User: What surface does this antibody Fv cover on its target, a Fido domain-containing protein from Sporosarcina?

Target: MDGNKRLAVELAKALIQNNHVKPVFNKRYDSDANIIVYTIEDNEFSFNDIVYHFVECLKKSKEDH

Starting design: VH: QVQLQQSGAELSKPGASVKMSCKASGYTSTGDYIHWIKQRPGQGLEWIGYINLDDGYTEYNQNFKDKATLTADKSSSTAYMELSSLTSEDSAVYYCARFPHDERYWGQGTTLTVSS VL: DIQLTQSPSSLAVSAGDNVTMSCKSSQSLDHFLFGEAALAWYQQKPGQSPKLLIYWASTRQSGVPDRFTGSGSGTDFTLTISRVQVEDLAIYYCHQEYRRSTFGGGTKLEIK

Backbone model:
């Protein structure tokens, strides 16, 4: 297991603990069960959306150098 | 160098299922996501979903949630896509890809023909 | 889902011309963590897999000629090709990775 997703999960955990990131409980999606999403600058993201973005950012850091 | 090698062309009948593969080699980041994309003849690109090669986590385009199933074999760095209940609308080229920040590579595509 | 609308659907120009094509998103693609827009441009020549040209709206992929320029932020993005060459005949797709993934409908570029 490489470190990028593992590190991305830890960064996502830290991000959602920020007082400016607000959880929205019991969010329903059409075919999905209730999930928790996080509001960041007027947009809603699941935890896994945040992890995905951290993985992509870590990839860019490596590739640029 | 990262490379994505896809399985060969498929000819199938309506109502059947097909499973195609995308092997990642030359690597690098094992926490990465493999995306699948459909392109019908003369048409644009449709995103199907992605899978994380390490833990098998998936996300799907809702239009494909009842059509496609993504799996992965971590030990061989291979992603799989199974298409079920085939119809002529499933005839297309299917690509696997790694997206932008590490995306120098799309697979070569797997052509599926569903003939009645 | 985030929708991407490309315009024009096709255009034909002479070699040496400059061309501009547009991609508009149904919502802002400015990334909440990093401030860059999660928008890419791909070139697809007949019979080939798509090739990455631009990512994060304006960052040129290694090996892509500097006549390809991406710009824009928020919901409005532009790909500009200066001094178009015959080998630029292709369909150009915009692609967002802000949440899930979406492709635009494409802009077909023909060279007279």
């Amino acid at each position: 297991m490489d470190g990028n997703k593992r590190l991305a999960v830890e960064l996502a955990k830290a991000l959602i603990q920020n007082n400016h990131v607000k959880p929205v409980f019991n969010k329903r999606y059409d075919s999905d069960a209730n999930i928790i999403v996080y509001t960041i600058e007027d947009n809603e993201f699941s935890f896994n959306d945040i992890v995905y973005h951290f993985v992509e950012c870590l990839k860019k850091s490596k590739e640029d150098h | 160098q990262v490379q994505l090698q896809q399985s060969g062309a498929e000819l199938s009948k309506p109502g059947a299922s097909v499973k195609m593969s995308c092997k990642a080699s030359g690597y690098t980041s094992t926490g990465d996501y493999i995306h699948w994309i459909k392109q019908r003849p003369g048409q644009g690109l449709e995103w199907i979903g992605y899978i994380n090669l390490d833990d098998g986590y998936t996300e799907y385009n809702q239009n494909f949630k009842d059509k496609a199933t993504l799996t992965a074999d971590k030990s061989s760095s291979t992603a799989y896509m199974e298409l079920s209940s085939l119809t002529s609308e499933d005839s297309a080229v299917y690509y696997c890809a790694r997206f932008p920040h590490d995306e120098r590579y799309w697979g070569q595509g797997t052509t599926l023909t569903v003939s009645s | 889902d985030i929708q991407l609308t490309q315009s024009p659907s096709s255009l034909a120009v002479s070699a040496g011309d400059n061309v501009t094509m547009s991609c508009k998103s149904s919502q802002s693609l400015d990334h909440f963590l990093f401030g860059e827009a999660a928008l890419a441009w791909y070139q697809q020549k007949p019979g080939q897999s798509p090739k990455l040209l631009i990512y994060w709206a304006s960052t040129r992929q290694s090996g892509v000629p500097d006549r390809f320029t991406g710009s824009g932020s928020g919901t409005d993005f532009t790909l500009t090709i200066s001094r178009v060459q015959v080998e630029d005949l292709a369909i150009y797709y915009c692609h967002q990775e802000y949440r899930r993934s979406t492709f635009g409908g494409g802009t077909k570029l023909e060279i007279k």

Advisor: It covers the target's helical stretch from N48 to K60, the neighboring strand and loop around I40 to F45, and N4 and K5 near the N-terminus. Every structure and outcome here is a computed prediction, with no binding measurements behind it. Residues are numbered sequentially along each chain, without an antibody numbering scheme.

User: Heavy-chain Y33 rests against target Y52 and V55, and light-chain E36 forms a salt bridge with target K60. Which way, if any, would Y33F with E36K move predicted binding?

Advisor: Downward. The variant has no reliable pose, so its contacts are unknown. Placing lysine near target K60 could turn attraction into repulsion, but the missing tyrosine hydroxyl may also matter.

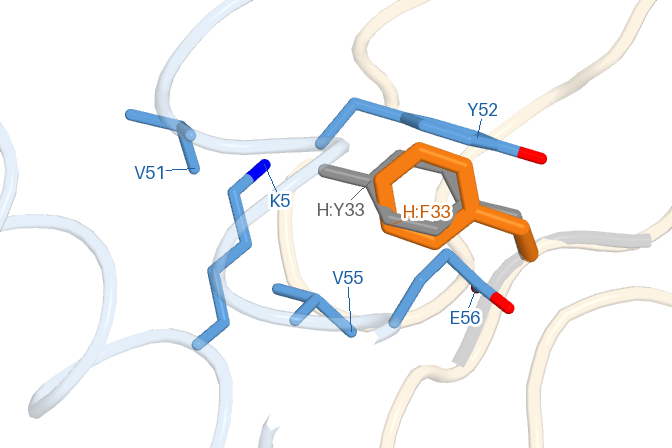
Heavy-chain Y33F overlaid on the earlier pose near target Y52 and V55, with the old side chain gray, the new one orange and target residues blue. Each close-up shows one of several predicted models, with close polar atoms joined by dashes; only those that persist from model to model count as bonds in the text.

User: Heavy-chain D102 lies against target K59 and E63, while heavy-chain R104 has no stable contact. What do D102P and R104Y do to the modelled strength of the complex?

Advisor: They weaken it, again leaving the pose uncertain. Proline removes a charge and restricts the backbone, which might distort CDR-H3, though neither mutation is tested alone.

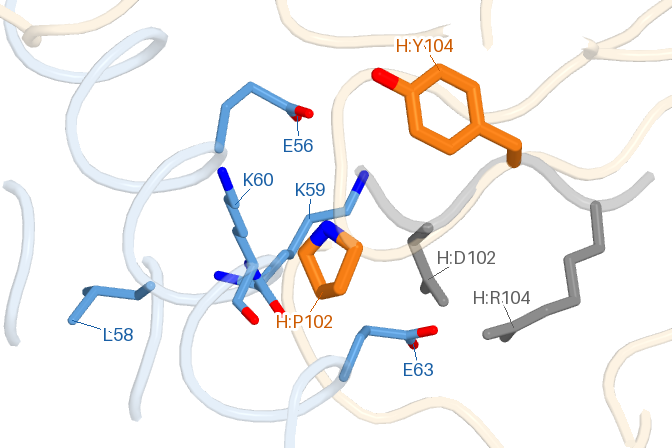
Heavy-chain D102P and R104Y overlaid on the earlier pose near target K59, K60 and E63.

User: Light-chain Y98 touches target N43 and F45, hydrogen-bonding to N43 and, through its backbone, to H53. Would Y98L disrupt binding?

Advisor: No, predicted binding improves, making this the best design so far. Leucine keeps the F45 packing and the backbone bond to H53. The backbone of light-chain S28 now bonds to target N43, while light-chain W56 leaves target K60. A smaller hydrophobic side chain apparently suffices beside F45 and may let the neighboring loop settle closer.

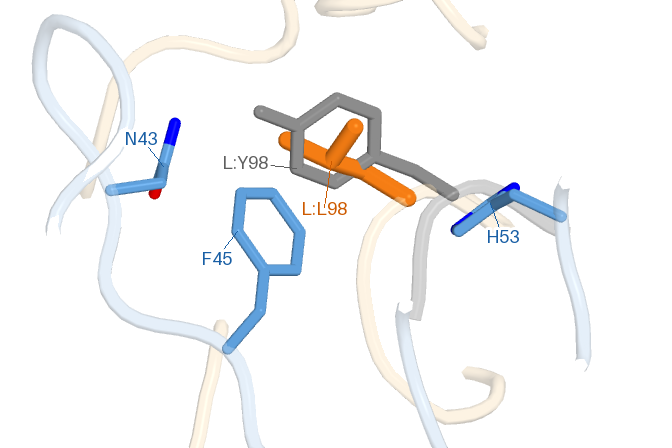
Light-chain Y98L beside target N43, F45 and H53.

User: Heavy-chain N52 grazes target K5. Light-chain R99 contacts target Y29 and F45 and bonds to the E44 backbone. Would I regret ordering N52D with R99S?

Advisor: Not really; predicted binding is about the same, though the pair is not kept. The aspartate forms a salt bridge with target K5, and the serine trades arginine's contacts for a hydrogen bond to target D49. A gain and a loss may be cancelling.

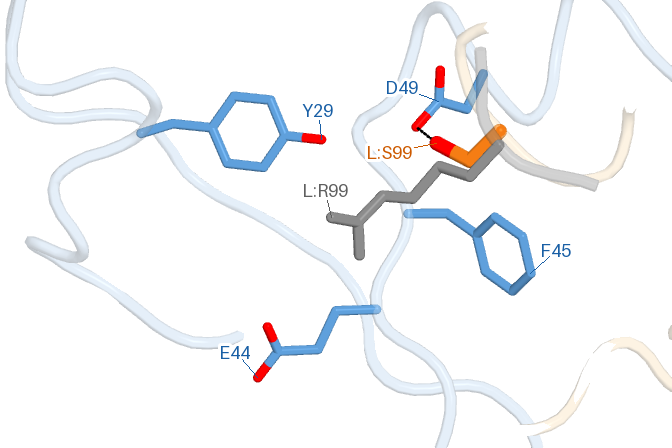
Light-chain R99S near target Y29, E44, F45 and D49.

User: Heavy-chain G31 only brushes target D2 and V55, and light-chain D30 has no lasting contact. Label G31D with D30H as gain, loss or neutral.

Advisor: A predicted gain, and both mutations join the best design so far. Heavy-chain D31 sits against target N4 and K5, bonding to the K5 backbone, while light-chain H30 bonds to target E41. Each adds a polar contact, and removing an acid near E41 may help too, so the credit cannot be divided.

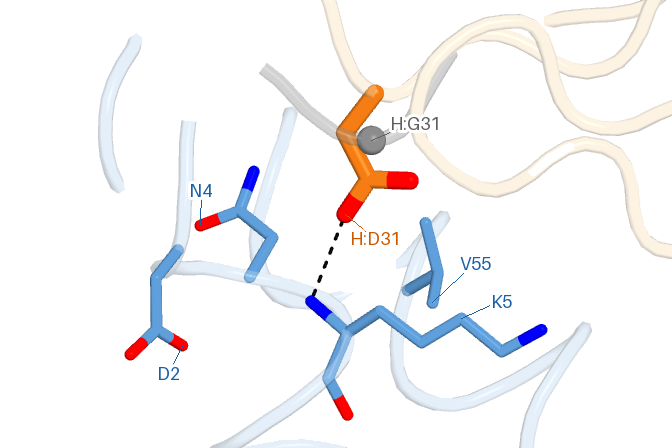
Heavy-chain G31D near target D2, N4, K5 and V55.

User: Heavy-chain H35 touches and hydrogen-bonds to target Y52. Light-chain F32 nestles among target L15, I40, F45 and H53. In what direction would H35Y with F32R move binding?

Advisor: Sharply downward in the prediction, with no dependable pose. Arginine brings a charge into a largely hydrophobic patch, and tyrosine may crowd target Y52. Either could be responsible.

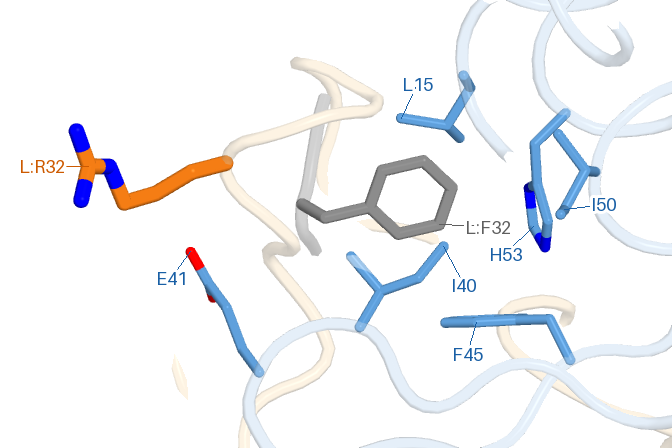
Light-chain F32R near target L15, I40, F45 and H53.

User: Heavy-chain D31 contacts target N4 and K5, and heavy-chain Y33 contacts target Y52 and V55. What do D31F and Y33K do to the complex?

Advisor: They are predicted to weaken it. The phenylalanine packs against target K5, V51, Y52 and V55, and the lysine touches Y52 and pairs with D49. However, heavy-chain H35 loses target Y52, and heavy-chain D32 loses its salt bridge to target K59. The new contacts, including hydrogen bonds to target N48, seemingly fail to compensate.

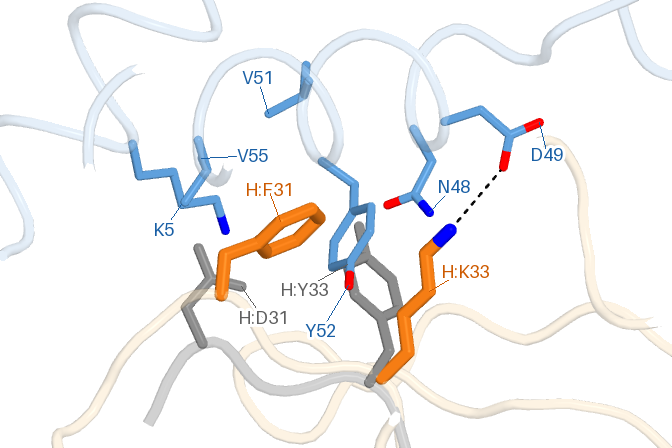
Heavy-chain D31F and Y33K near target K5, D49, Y52 and V55, with the old binder overlaid on the new pose.

User: Heavy-chain N52 still skims target K5, and heavy-chain P100 has no consistent contact. Would N52D with P100D disrupt binding?

Advisor: No, they enhance predicted binding and give the best design so far. Heavy-chain D52 forms a salt bridge with target K5, and heavy-chain D100 with target K59, despite nearby E56. Heavy-chain T30, D31 and D54 also gain hydrogen bonds around target D2 and N4. Matching acids to lysines plausibly helps, as might freeing the backbone from proline, but neither mutation is isolated.

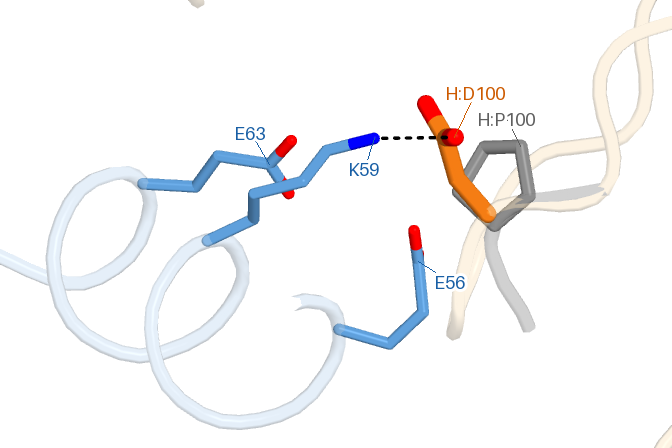
Heavy-chain P100D near target E56, K59 and E63.

User: Heavy-chain D54 lies against target D2 and bonds to its backbone, despite their like charges. Is D54E an order I'd regret?

Advisor: Not really; expected binding is unchanged, and D54 stays. Glutamate makes only faint contact with target D2, and heavy-chain T30 loses its bond there. Reduced repulsion may offset the lost bonds.

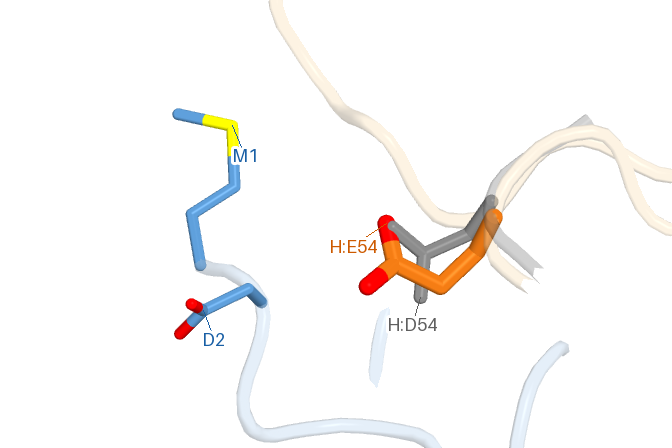
Heavy-chain D54E beside target M1 and D2.

User: Heavy-chain Y33 packs against target Y52 and V55, and light-chain F34 against target C57. Is Y33L with F34Y a gain, a loss or neutral?

Advisor: A predicted loss. Leucine keeps Y52 but no longer reaches V55, and the new tyrosine adds a bond to the C57 backbone. Heavy-chain T30 and D31 lose hydrogen bonds to the target. Every replacement of heavy-chain Y33 has fared worse, suggesting tyrosine suits this spot, although each came with another mutation.

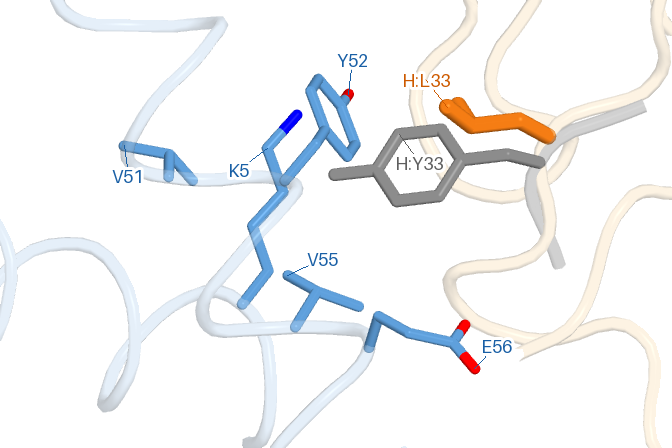
Heavy-chain Y33L near target Y52 and V55.

User: Light-chain E97 now scarcely reaches target H53. Which way would E97L move binding?

Advisor: Predicted binding stays put, and the mutation is not adopted. Leucine is just as distant, so this position probably contributes little in the current pose.

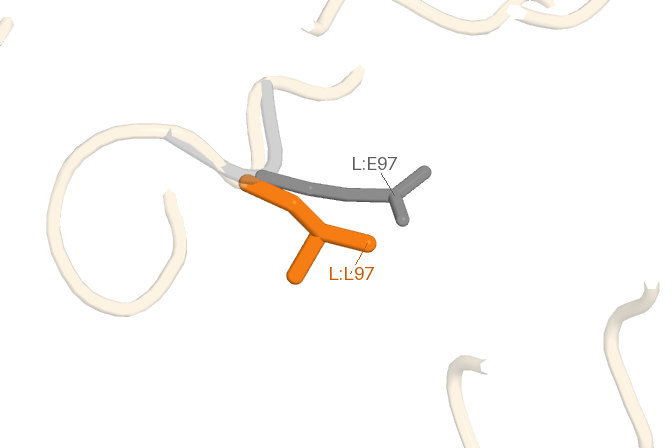
Light-chain E97L, with no target residue close enough to draw.

User: Heavy-chain H35 still packs against target Y52 and hydrogen-bonds to it. What does H35V do to the strength of the complex?

Advisor: It weakens the modelled complex. Valine hardly reaches Y52 and has no polar group to bond with, and new contacts elsewhere, including with target E56, do not make up for it. This single mutation suggests that histidine's size and polarity matter, consistent with the earlier tyrosine variant.

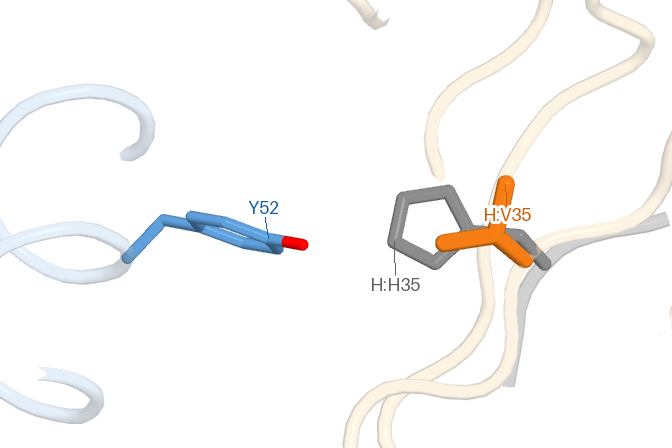
Heavy-chain H35V beside target Y52.

User: Heavy-chain E103 makes no persistent contact with the target. Would E103D disrupt binding?

Advisor: No, predicted binding looks undisturbed, and E103 stays. Aspartate keeps the charge and likewise finds no partner, which probably explains the result.

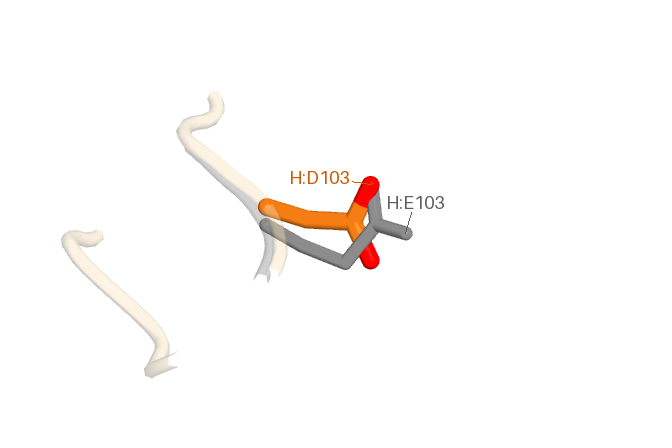
Heavy-chain E103D, with no target residue close enough to draw.

User: Heavy-chain E59 sits near the like-charged target D49, and light-chain E97 grazes target H53. Would I regret ordering E59L with E97L?

Advisor: Probably; predicted binding gets worse. Both leucines make only marginal contact, and heavy-chain D55 loses its packing against target K5. Since E97L alone is neutral, suspicion falls on E59L or the combination. Removing a repulsion ought to help, so the local contacts do not explain this well.

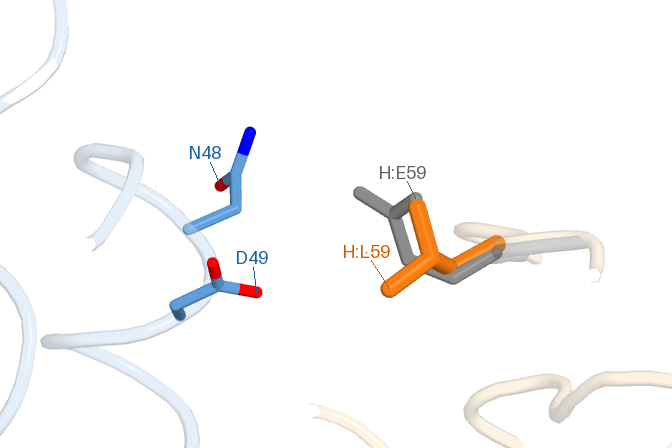
Heavy-chain E59L near target N48 and D49.

User: Heavy-chain D100 pairs with target K59 and lies close to E56. How would you label D100F?

Advisor: Neutral in the prediction, so D100 remains. Phenylalanine spreads across target E56, K59, K60 and E63, whose side chains offer aliphatic stretches to lean on. That packing may replace the salt bridge, which evidently is not essential.

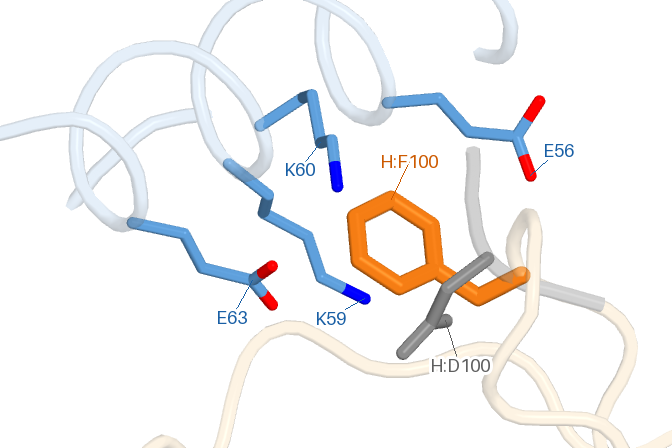
Heavy-chain D100F beside target E56, K59, K60 and E63.

User: Heavy-chain D32 just brushes target K59, and heavy-chain H101 rests on target K60. In what direction would D32E with H101E move binding?

Advisor: Neither way in the prediction, and they are not kept. Heavy-chain E32 finds no stable partner, while E101 lies against the like-charged target E56. Neither forms a salt bridge, and the contacts given up seem dispensable.

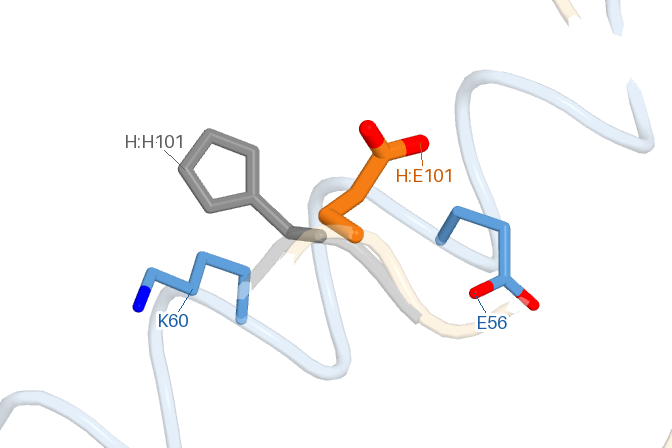
Heavy-chain H101E near target E56 and K60.

User: Heavy-chain D31 now bonds to target N4, touches V55 and K59, and bonds to K59 through its own backbone. Heavy-chain D100 pairs with K59. What do D31E and D100F do to the complex?

Advisor: Nothing notable is predicted, so the best design so far stands. Glutamate preserves the bonds to N4 and K59 and adds one to the N4 backbone, while phenylalanine packs as it does alone. Either acid appears to serve at heavy-chain position 31.

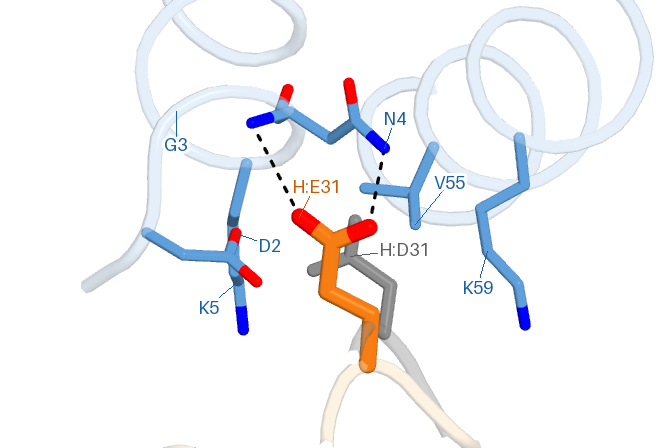
Heavy-chain D31E near target D2, N4, V55 and K59.

User: Which design comes out best, and what does this target want from a binder?

Advisor: The best carries heavy-chain G31D, N52D and P100D with light-chain D30H and Y98L. Its predicted binding is far better than the starting design's, with moderate confidence in the interface.

Final design: VH: QVQLQQSGAELSKPGASVKMSCKASGYTSTDDYIHWIKQRPGQGLEWIGYIDLDDGYTEYNQNFKDKATLTADKSSSTAYMELSSLTSEDSAVYYCARFDHDERYWGQGTTLTVSS VL: DIQLTQSPSSLAVSAGDNVTMSCKSSQSLHHFLFGEAALAWYQQKPGQSPKLLIYWASTRQSGVPDRFTGSGSGTDFTLTISRVQVEDLAIYYCHQELRRSTFGGGTKLEIK

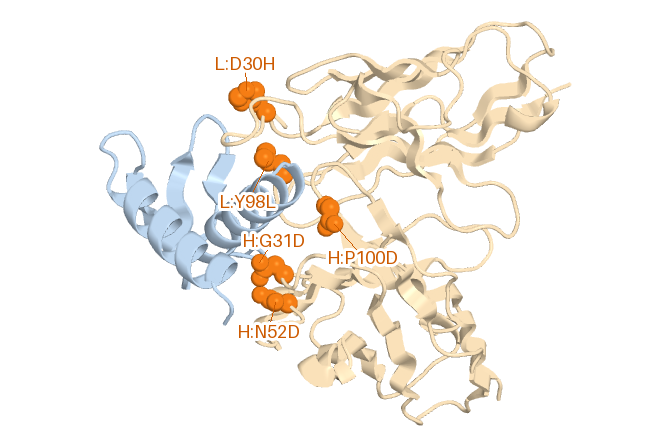
The whole final complex, with the target pale blue, the binder pale orange and side chains that differ from the start as orange spheres.

The predictions favor enclosing target Y52 with heavy-chain Y33, H35 and Y50, with the clearest evidence for keeping the histidine. Around target F45, H53, F54 and C57, they favor hydrophobic side chains at light-chain 32 to 34 and leucine over tyrosine at light-chain 98.

At the edges, the favored design offers polar partners: an acid at heavy-chain 31 bonding to target N4, aspartates at heavy-chain 52 and 55 for target K5, and light-chain H30 for target E41. Beside target K59, heavy-chain 100 takes aspartate or phenylalanine about equally well.

The predictions argue against valine at heavy-chain 35. More tentatively, because these mutations came in pairs, they disfavor replacing heavy-chain Y33 or E59, tyrosine at heavy-chain 35, proline at heavy-chain 102, and positive charge at light-chain 32 or 36.